The surface that this antibody Fv covers on FlhE, a flagellar protein from Enterobacterales, is made of several strands and the loops beside them. It mixes arginines, glutamines and a glutamate with cysteines, glycines and hydrophobic side chains, so it offers a binder both polar partners and nonpolar surface.

Target sequence: MKRRVMAILALLPLMAQANDGAWSASARGPALSNAGVQASSQPLTASEKINGTMTLVYWRYELNGPAPAGLQARLCSSQRCVPLEGASGATRGLTNVSADEPLRFIFGVEGSGQLKRVLRVLNADVMVNYRGAQ

Starting Fv: VH: EVQLVQSGAEVKKPGESLKISCKGSGYTFTDYYMGWVRQMPGEGLEWLGIINPLFLGTKYSPSFQGQVTISVDKSINTAYLHWSSLKASDTAMYFCARDSGLPFLSGRGGVLLGPWGQGTLVTVSS VL: EIQMTQSPSTLSASVGDRVTITCRASQSISNYLAWYQQKPGKAPKLLIYKASTLQSGVPSRFSASGSGTEFTLTISGLQPDDFATYYCQQYYSSPTAFGQGTKVEIK

Predicted structure:
């Protein structure tokens, strides 16, 4: 049978130097009983140190029922927050944040007083793409 | 650069209303709590309360509950401290101060203050 | 409410001196304690948070320690710029509270 040994692989000494990558994390979300206050997820962190900066971040969260009227959600680093529309999506609003910086989801409803029903965020997930440091 | 710029000094009479302002710039206004601190002449710092500028909830020091109102206008990145009827004992310097943004909070409602406004002197005299 | 007590209320010192200011909480606040510097007619400036961590841009002659109920701020080699009033603040729980202040004056 034919053995076509091509030297196509002869120039791969630097193919493994890509610094780009991704990390994922999940956390249980918070419960919210009152308007006017914010509720935060536990921090979502990379499992190891990463030298680089965030690019495109995918996110999602799950609620224990229909979203209350006026629910607002944000995904935050220590530097800034981005607003989230709906229960899942992608954002470039954290571009150039340090790649392994912890992220948190923030939830709230504008106003005051008790919510008609306690809002529970069952799960909160991110997948963070990053570009390696130069 | 983060800046908090407060409205100018006020001279008022007892019974008059007053609303002083604090305009934030150089950051996303709704990302940080905004607090107010009073300093009576020759005295120390007293905590008045905070507002969440995104969700608009307030929390007051018990000593000031019902005596002042904290509010924001998100569209112009401005927080307010409001008296419906001033008293002579309201004479003081009033500072706005933003939460520091540092992540090491206890989760028990304490606030670490970072940037401060320049202060607004309010004088109430009969 | 958590009460914060500073000592001394006033402290006279010379340039080059080492000064120590203490702050006591009425109950444990772990390490959720900040120190501020205020000059006359100016807003306070955050110096130290988390009991011992210097804020960015604060000179290394400032240091602080403590946890629980007892905290100290130390200025090693006092400079002319350091004559001011210093406040501690607990940020452990609501309502947040300040100490009454310590005025550091030139001798």
């Amino acid at each position: 049978m034919k053995r076509r040994v091509m030297a196509i692989l002869a120039l791969l000494p630097l193919m493994a130097q890509a610094n780009d990558g991704a990390w994922s994390a999940s956390a249980r979300g918070p419960a919210l009983s009152n308007a006017g206050v914010q509720a935060s997820s536990q921090p979502l962190t990379a499992s190891e140190k990463i030298n680089g900066t965030m690019t495109l971040v995918y996110w999602r969260y799950e609620l224990n029922g229909p979203a209350p009227a006026g629910l607002q959600a944000r995904l935050c680093s220590s530097q800034r927050c981005v607003p989230l529309e709906g229960a899942s999506g992608a954002t470039r609003g954290l571009t150039n944040v340090s790649a392994d910086e912890p992220l948190r989801f923030i939830f709230g409803v504008e106003g005051s007083g008790q919510l008609k029903r306690v809002l529970r965020v069952l799960n909160a997930d991110v997948m963070v793409n990053y570009r390696g440091a130069q | 650069e983060v800046q908090l710029v407060q409205s100018g000094a006020e001279v008022k009479k007892p019974g008059e209303s007053l609303k002083i302002s604090c305009k934030g710039s150089g950051y996303t206004f709704t990302d940080y709590y905004m607090g107010w601190v009073r300093q009576m002449p020759g005295e120390g710092l007293e905590w008045l309360g905070i507002i969440n500028p995104l969700f608009l909830g307030t929390k007051y020091s018990p000593s000031f509950q019902g005596q002042v109102t904290i509010s924001v206008d998100k569209s112009i990145n401005t927080a307010y401290l409001h008296w419906s009827s001033l008293k002579a004992s309201d004479t003081a310097m009033y500072f706005c101060a933003r939460d520091s943004g540092l992540p090491f909070l206890s989760g028990r409602g304490g606030v670490l203050l970072g940037p401060w406004g320049q202060g607004t002197l309010v004088t109430v005299s009969s | 409410e958590i009460q914060m007590t500073q000592s001394p209320s006033t402290l006279s010192a010379s340039v080059g001196d080492r000064v120590t200011i203490t702050c006591r909480a009425s109950q444990s606040i772990s390490n959720y304690l900040a120190w501020y510097q205020q000059k006359p007619g100016k807003a306070p400036k955050l110096l130290i948070y988390k009991a011992s961590t210097l804020q960015s841009g604060v000179p290394s002659r400032f240091s602080a320690s403590g946890s629980g109920t007892e905290f100290t701020l130390t200025i090693s080699g006092l400079q002319p710029d350091d004559f001011a009033t210093y406040y501690c603040q607990q940020y452990y729980s609501s309502p947040t509270a300040f100490g009454q202040g310590t005025k550091v004056e030139i001798k």

Residues are numbered sequentially along each chain, without an antibody numbering scheme, and binder residues are marked VH or VL. All structures and outcomes here are computed predictions rather than measurements, and real binding may differ.

In the starting model, CDR-H1 places VH D31 in a salt bridge with target R74 and VH Y33 against target Q38. In CDR-H2, VH N52 hydrogen bonds to target Q38, VH L54 rests on target R74, and VH F55 lies against target G36, Q38, Q72 and the stretch from F107 to E110. The framework residue VH K74 forms a salt bridge with target E110.

VH S100T, in CDR-H3, ranks higher than the starting design and becomes the reference. Neither the serine nor the threonine keeps a lasting contact with FlhE, so the contacts do not explain the gain. Threonine retains the hydroxyl and adds a methyl branch close to the backbone, which may help to settle the shape of the loop.

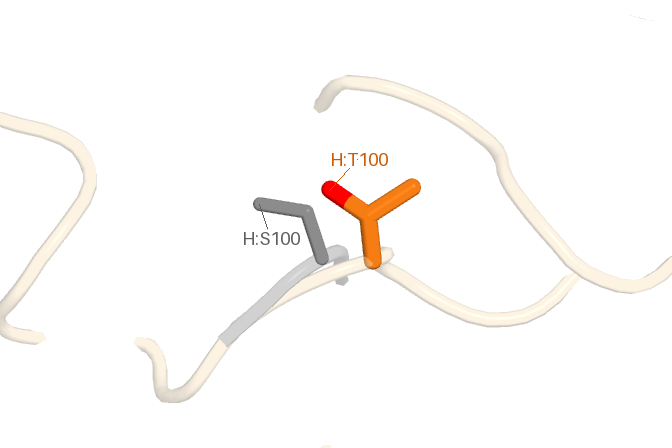
Close-up of VH S100T with the old side chain in gray and the new one in orange; target residues, otherwise blue, are too distant to be drawn. Dashes in these pictures mark polar contacts in a single prediction; some don't hold up in repeat predictions, and the text doesn't count them.

VH F104W, further along CDR-H3, is inferior to the reference by the score and is not kept. The phenylalanine sits against target C76, R104 and I106. Tryptophan keeps target C76 and I106, exchanges R104 for C81, and hydrogen bonds to the backbone of S77. Meanwhile VH N52 loses its hydrogen bond to target Q38, and VH F55 loses contact with target V109. The larger ring seems to win its local contacts at a cost to the seating of CDR-H2.

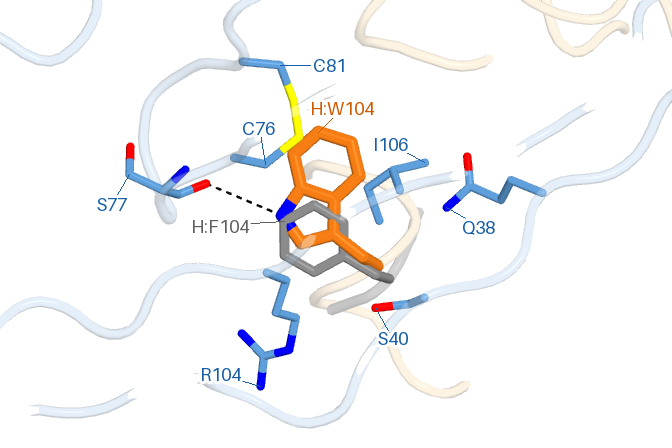
VH F104W with target Q38, S40, C76, S77, C81, R104 and I106.

The CDR-H3 mutation VH L105G is predicted to boost binding greatly, and it joins VH S100T in the reference. The leucine only grazes target S78 and R104, and glycine only grazes R104, so little direct contact is given up. The larger changes lie elsewhere. VH P103 gains contact with target S78, as VH D31 does with target C81. VH Y33 replaces VH N52 as a hydrogen bond partner of target Q38, and VH F104 leaves target R104. Removing a bulky, little-used side chain, or allowing the backbone angles open to glycine, probably lets the neighboring residues sit better.

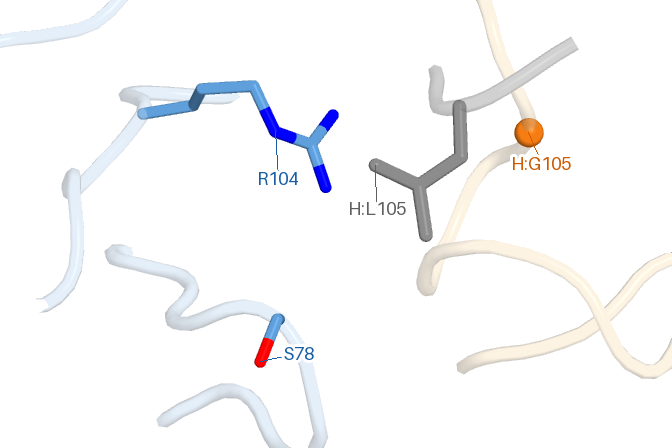
VH L105G beside target S78 and R104.

VH F104W, now made with glycine at VH 105, ranks far lower than the reference and is dropped. In this background the phenylalanine nestles among target Q38, R74, C76, C81 and I106, and its backbone hydrogen bonds to Q38. Tryptophan gives up all of this and lies against target R104 in a changed pose. VH P103 comes away from target S78 and C81, and the hydrogen bond to target Q38 passes from VH Y33 back to VH N52. The variant gains a salt bridge between VH D31 and target R74, but that does not compensate. The site apparently fits a phenyl ring much better than the larger indole.

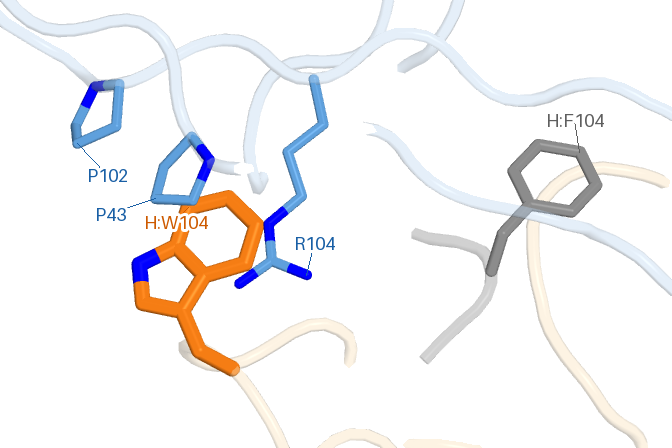
VH F104W, with the earlier binder overlaid on the variant's pose, near target P43, P102 and R104.

With VH P103W, predicted binding is sharply diminished, and the proline stays. Proline contacts target S78 and C81 while its backbone hydrogen bonds to target R104, whereas tryptophan contacts only target Q38. The hydrogen bonds to target Q38 from VH Y33 and the VH F104 backbone disappear, as does the contact between VH L102 and target S78. The compact, rigid proline likely serves both to fit the surface and to hold the tip of CDR-H3 in shape.

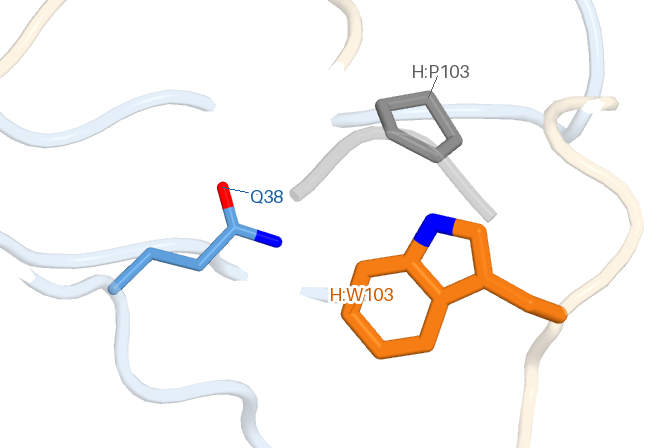
VH P103W and target Q38, with the earlier binder overlaid on the variant's pose.

VH D31T, in CDR-H1, is far inferior by the score and is set aside. In the reference the aspartate rests against target C81. The variant cannot be placed reliably on FlhE, so there are no new contacts to compare. Threonine removes a negative charge near target R74, a salt bridge partner in some of the models, and adds a branch next to the backbone. Either change could be responsible.

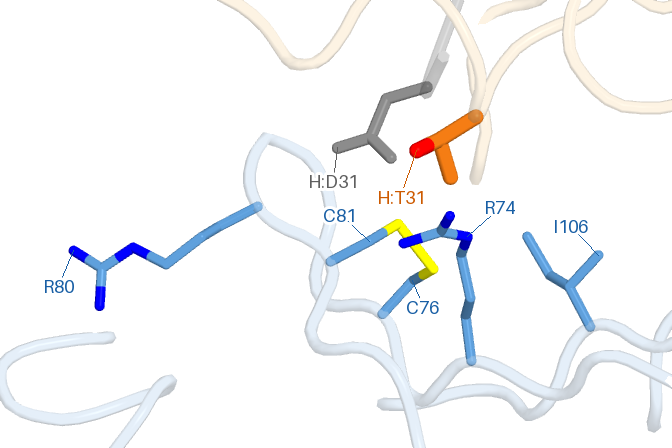
VH D31T with target R74, C76, R80, C81 and I106.

The CDR-H2 variant VH L54I ranks much lower, leaving the reference unchanged. Leucine lies along target Q72 and R74, whose long side chains offer nonpolar stems beneath their polar tips. With isoleucine, the prediction yields no dependable arrangement of the complex. The two residues are isomers of similar hydrophobicity, which points to shape: moving the branch toward the backbone may crowd the loop or spoil its fit against those stems.

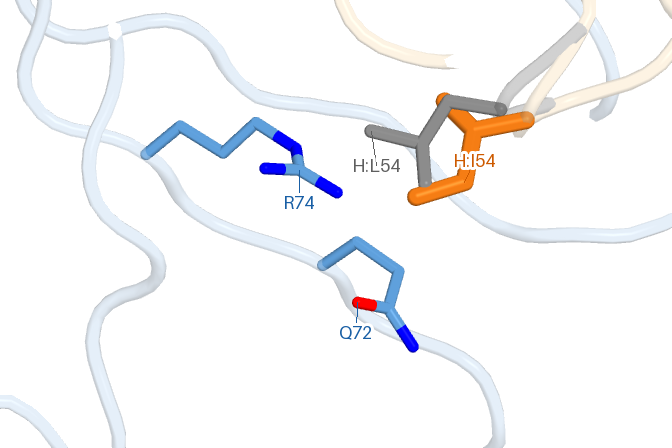
VH L54I next to target Q72 and R74.

VH Y32I, in CDR-H1, is predicted to diminish binding severely and is not carried forward. The tyrosine only brushes target Q79, yet the position of the isoleucine variant on FlhE is uncertain. So slight a contact does not account for the result. The aromatic ring may instead support the binding loops from within the antibody.

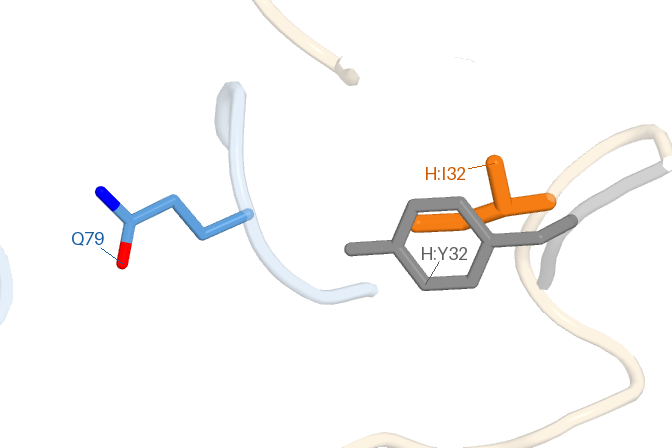
VH Y32I near target Q79.

VH F104K ranks far lower than the reference, and phenylalanine is retained. The mutation removes the ring that contacts target Q38, R74, C76, C81 and I106, and no trustworthy pose emerges for the variant. A flexible, charged lysine is probably a poor substitute against the cysteines and isoleucine, and it may also be repelled by target R74 and R104.

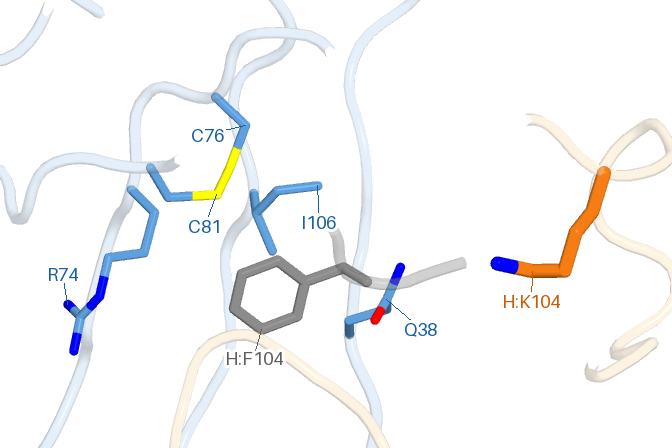
VH F104K, overlaid on the reference pose, among target Q38, R74, C76, C81 and I106.

VH L102P, in CDR-H3, is superior by the score and enters the reference alongside VH S100T/L105G. Leucine touches target S78 and R104. Proline keeps only the S78 contact, while its neighbor VH P103 gains one with target R80. Because the mutated residue itself touches less of the target, the benefit plausibly comes from conformation, with consecutive prolines restricting the loop to a shape that suits this surface.

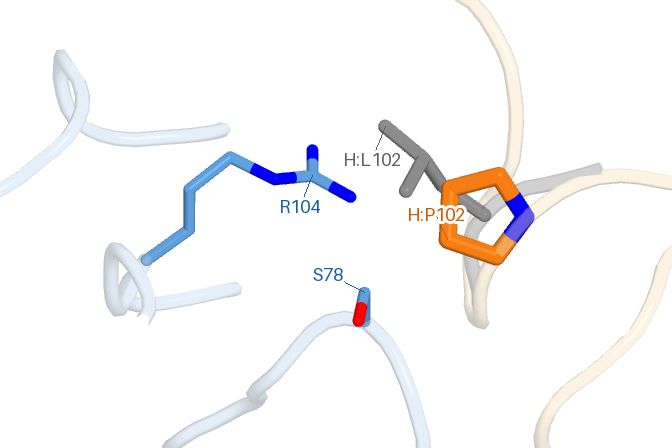
VH L102P with target S78 and R104.

For VH Y33I, in CDR-H1, the ranking is essentially unchanged, and the reference keeps its tyrosine. That residue both leans on target Q38 and hydrogen bonds to it, while isoleucine makes no persistent contact with FlhE. The variant does gain a hydrogen bond from the VH G105 backbone to target R104. This may offset the loss, or the tyrosine's contacts may contribute little in the first place.

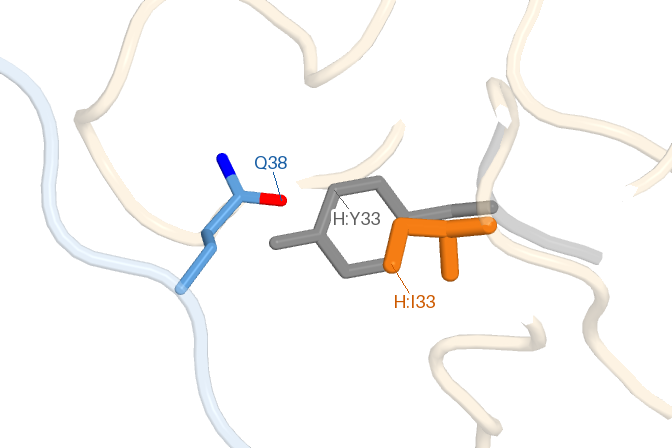
VH Y33I beside target Q38.

VH F55Y, in CDR-H2, is greatly inferior by the score and is not adopted. Phenylalanine lies against target G36, Q38, F107, G108 and V109, with a main-chain hydrogen bond to the backbone of G111. Tyrosine preserves all of these, adds contact with target Q72, and hydrogen bonds to the backbone of target Q72 and G108. The contacts alone therefore do not explain the drop. One possibility is that burying the hydroxyl costs more, in lost water interactions or strain, than its hydrogen bonds return.

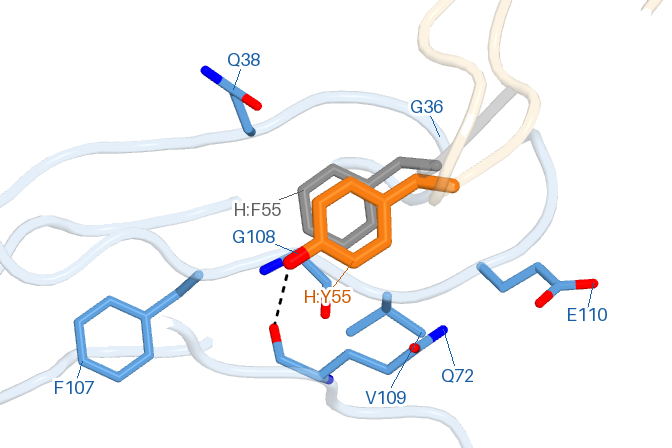
VH F55Y among target G36, Q38, Q72 and F107 through E110.

VH F55N brings a steep fall in predicted binding, so the reference stands. The ring that spans target G36, Q38 and F107 through V109 gives way to a short amide, and the model no longer settles on a credible complex. Taken with the tyrosine result, this suggests that the site prefers a sizeable side chain that is wholly nonpolar.

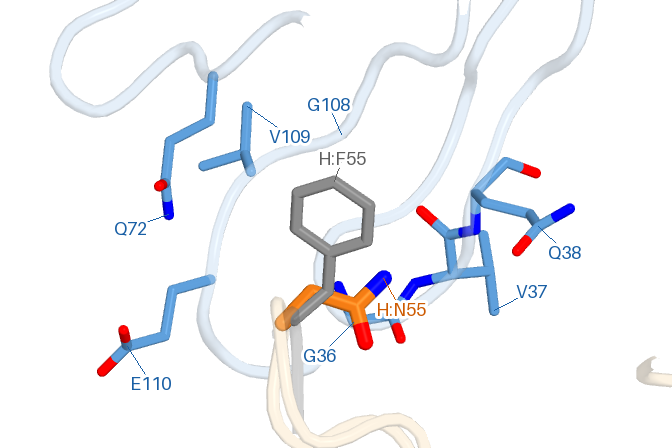
VH F55N, overlaid on the reference pose, with target G36, V37, Q38, Q72, G108, V109 and E110.

The variant VH F104S ranks much lower and is discarded. Its placement on the target is too uncertain for contacts to be read. Serine is presumably too small and polar to cover the patch that phenylalanine occupies around target C76, C81 and I106. Since a larger aromatic, a cation and a small polar residue all rank lower here, both size and hydrophobicity appear to matter.

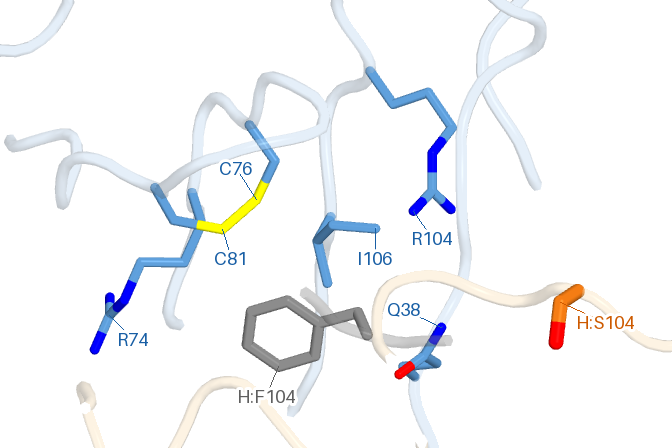
VH F104S, overlaid on the reference pose, with target Q38, R74, C76, C81, R104 and I106.

The best design overall is VH S100T/L102P/L105G with VL unchanged. It ranks far higher than the starting Fv, and its interface is predicted with confidence.

Final Fv: VH: EVQLVQSGAEVKKPGESLKISCKGSGYTFTDYYMGWVRQMPGEGLEWLGIINPLFLGTKYSPSFQGQVTISVDKSINTAYLHWSSLKASDTAMYFCARDTGPPFGSGRGGVLLGPWGQGTLVTVSS VL: EIQMTQSPSTLSASVGDRVTITCRASQSISNYLAWYQQKPGKAPKLLIYKASTLQSGVPSRFSASGSGTEFTLTISGLQPDDFATYYCQQYYSSPTAFGQGTKVEIK

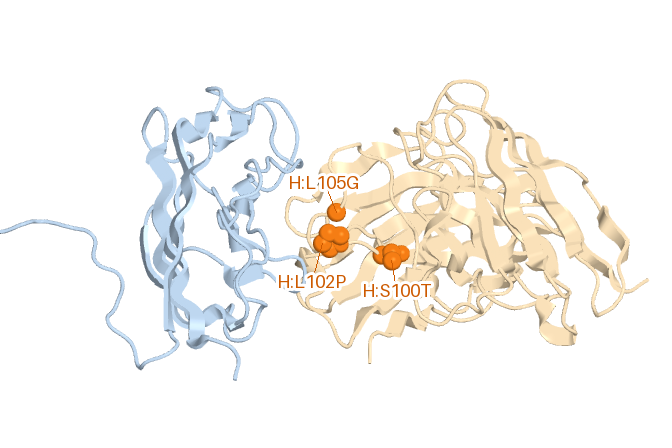
The whole final complex, with FlhE in pale blue, the Fv in pale orange and the side chains that differ from the start as orange spheres.

On this surface of FlhE, the predictions favor a binder built around two phenylalanines. VH F55 covers target G36, Q38 and F107 through V109, while VH F104 covers target Q38, R74, C76, C81 and I106. Around them, the preferred residues are leucine at VH 54 against target Q72 and R74, aspartate at VH 31 by target C81, tyrosine at VH 32, and proline at VH 103 along target S78 through C81. The modelled interface also includes backbone hydrogen bonds from VH F55, G57, P103 and F104, and contacts from VH L56 and K74 to target E110, although VH 56, 57 and 74 remain untested.

The predicted gains all come from CDR-H3 positions flanking VH P103 and F104: threonine at VH 100, proline at VH 102 and glycine at VH 105, which probably act through loop shape. VH 33 tolerates isoleucine without benefit. The predictions disfavor tryptophan at VH 103 or 104, polar or charged replacements for either phenylalanine, and the beta-branched residues tried at VH 31, 32 and 54. They favor preserving the close fit of the phenyl rings over enlarging them to add hydrogen bonds.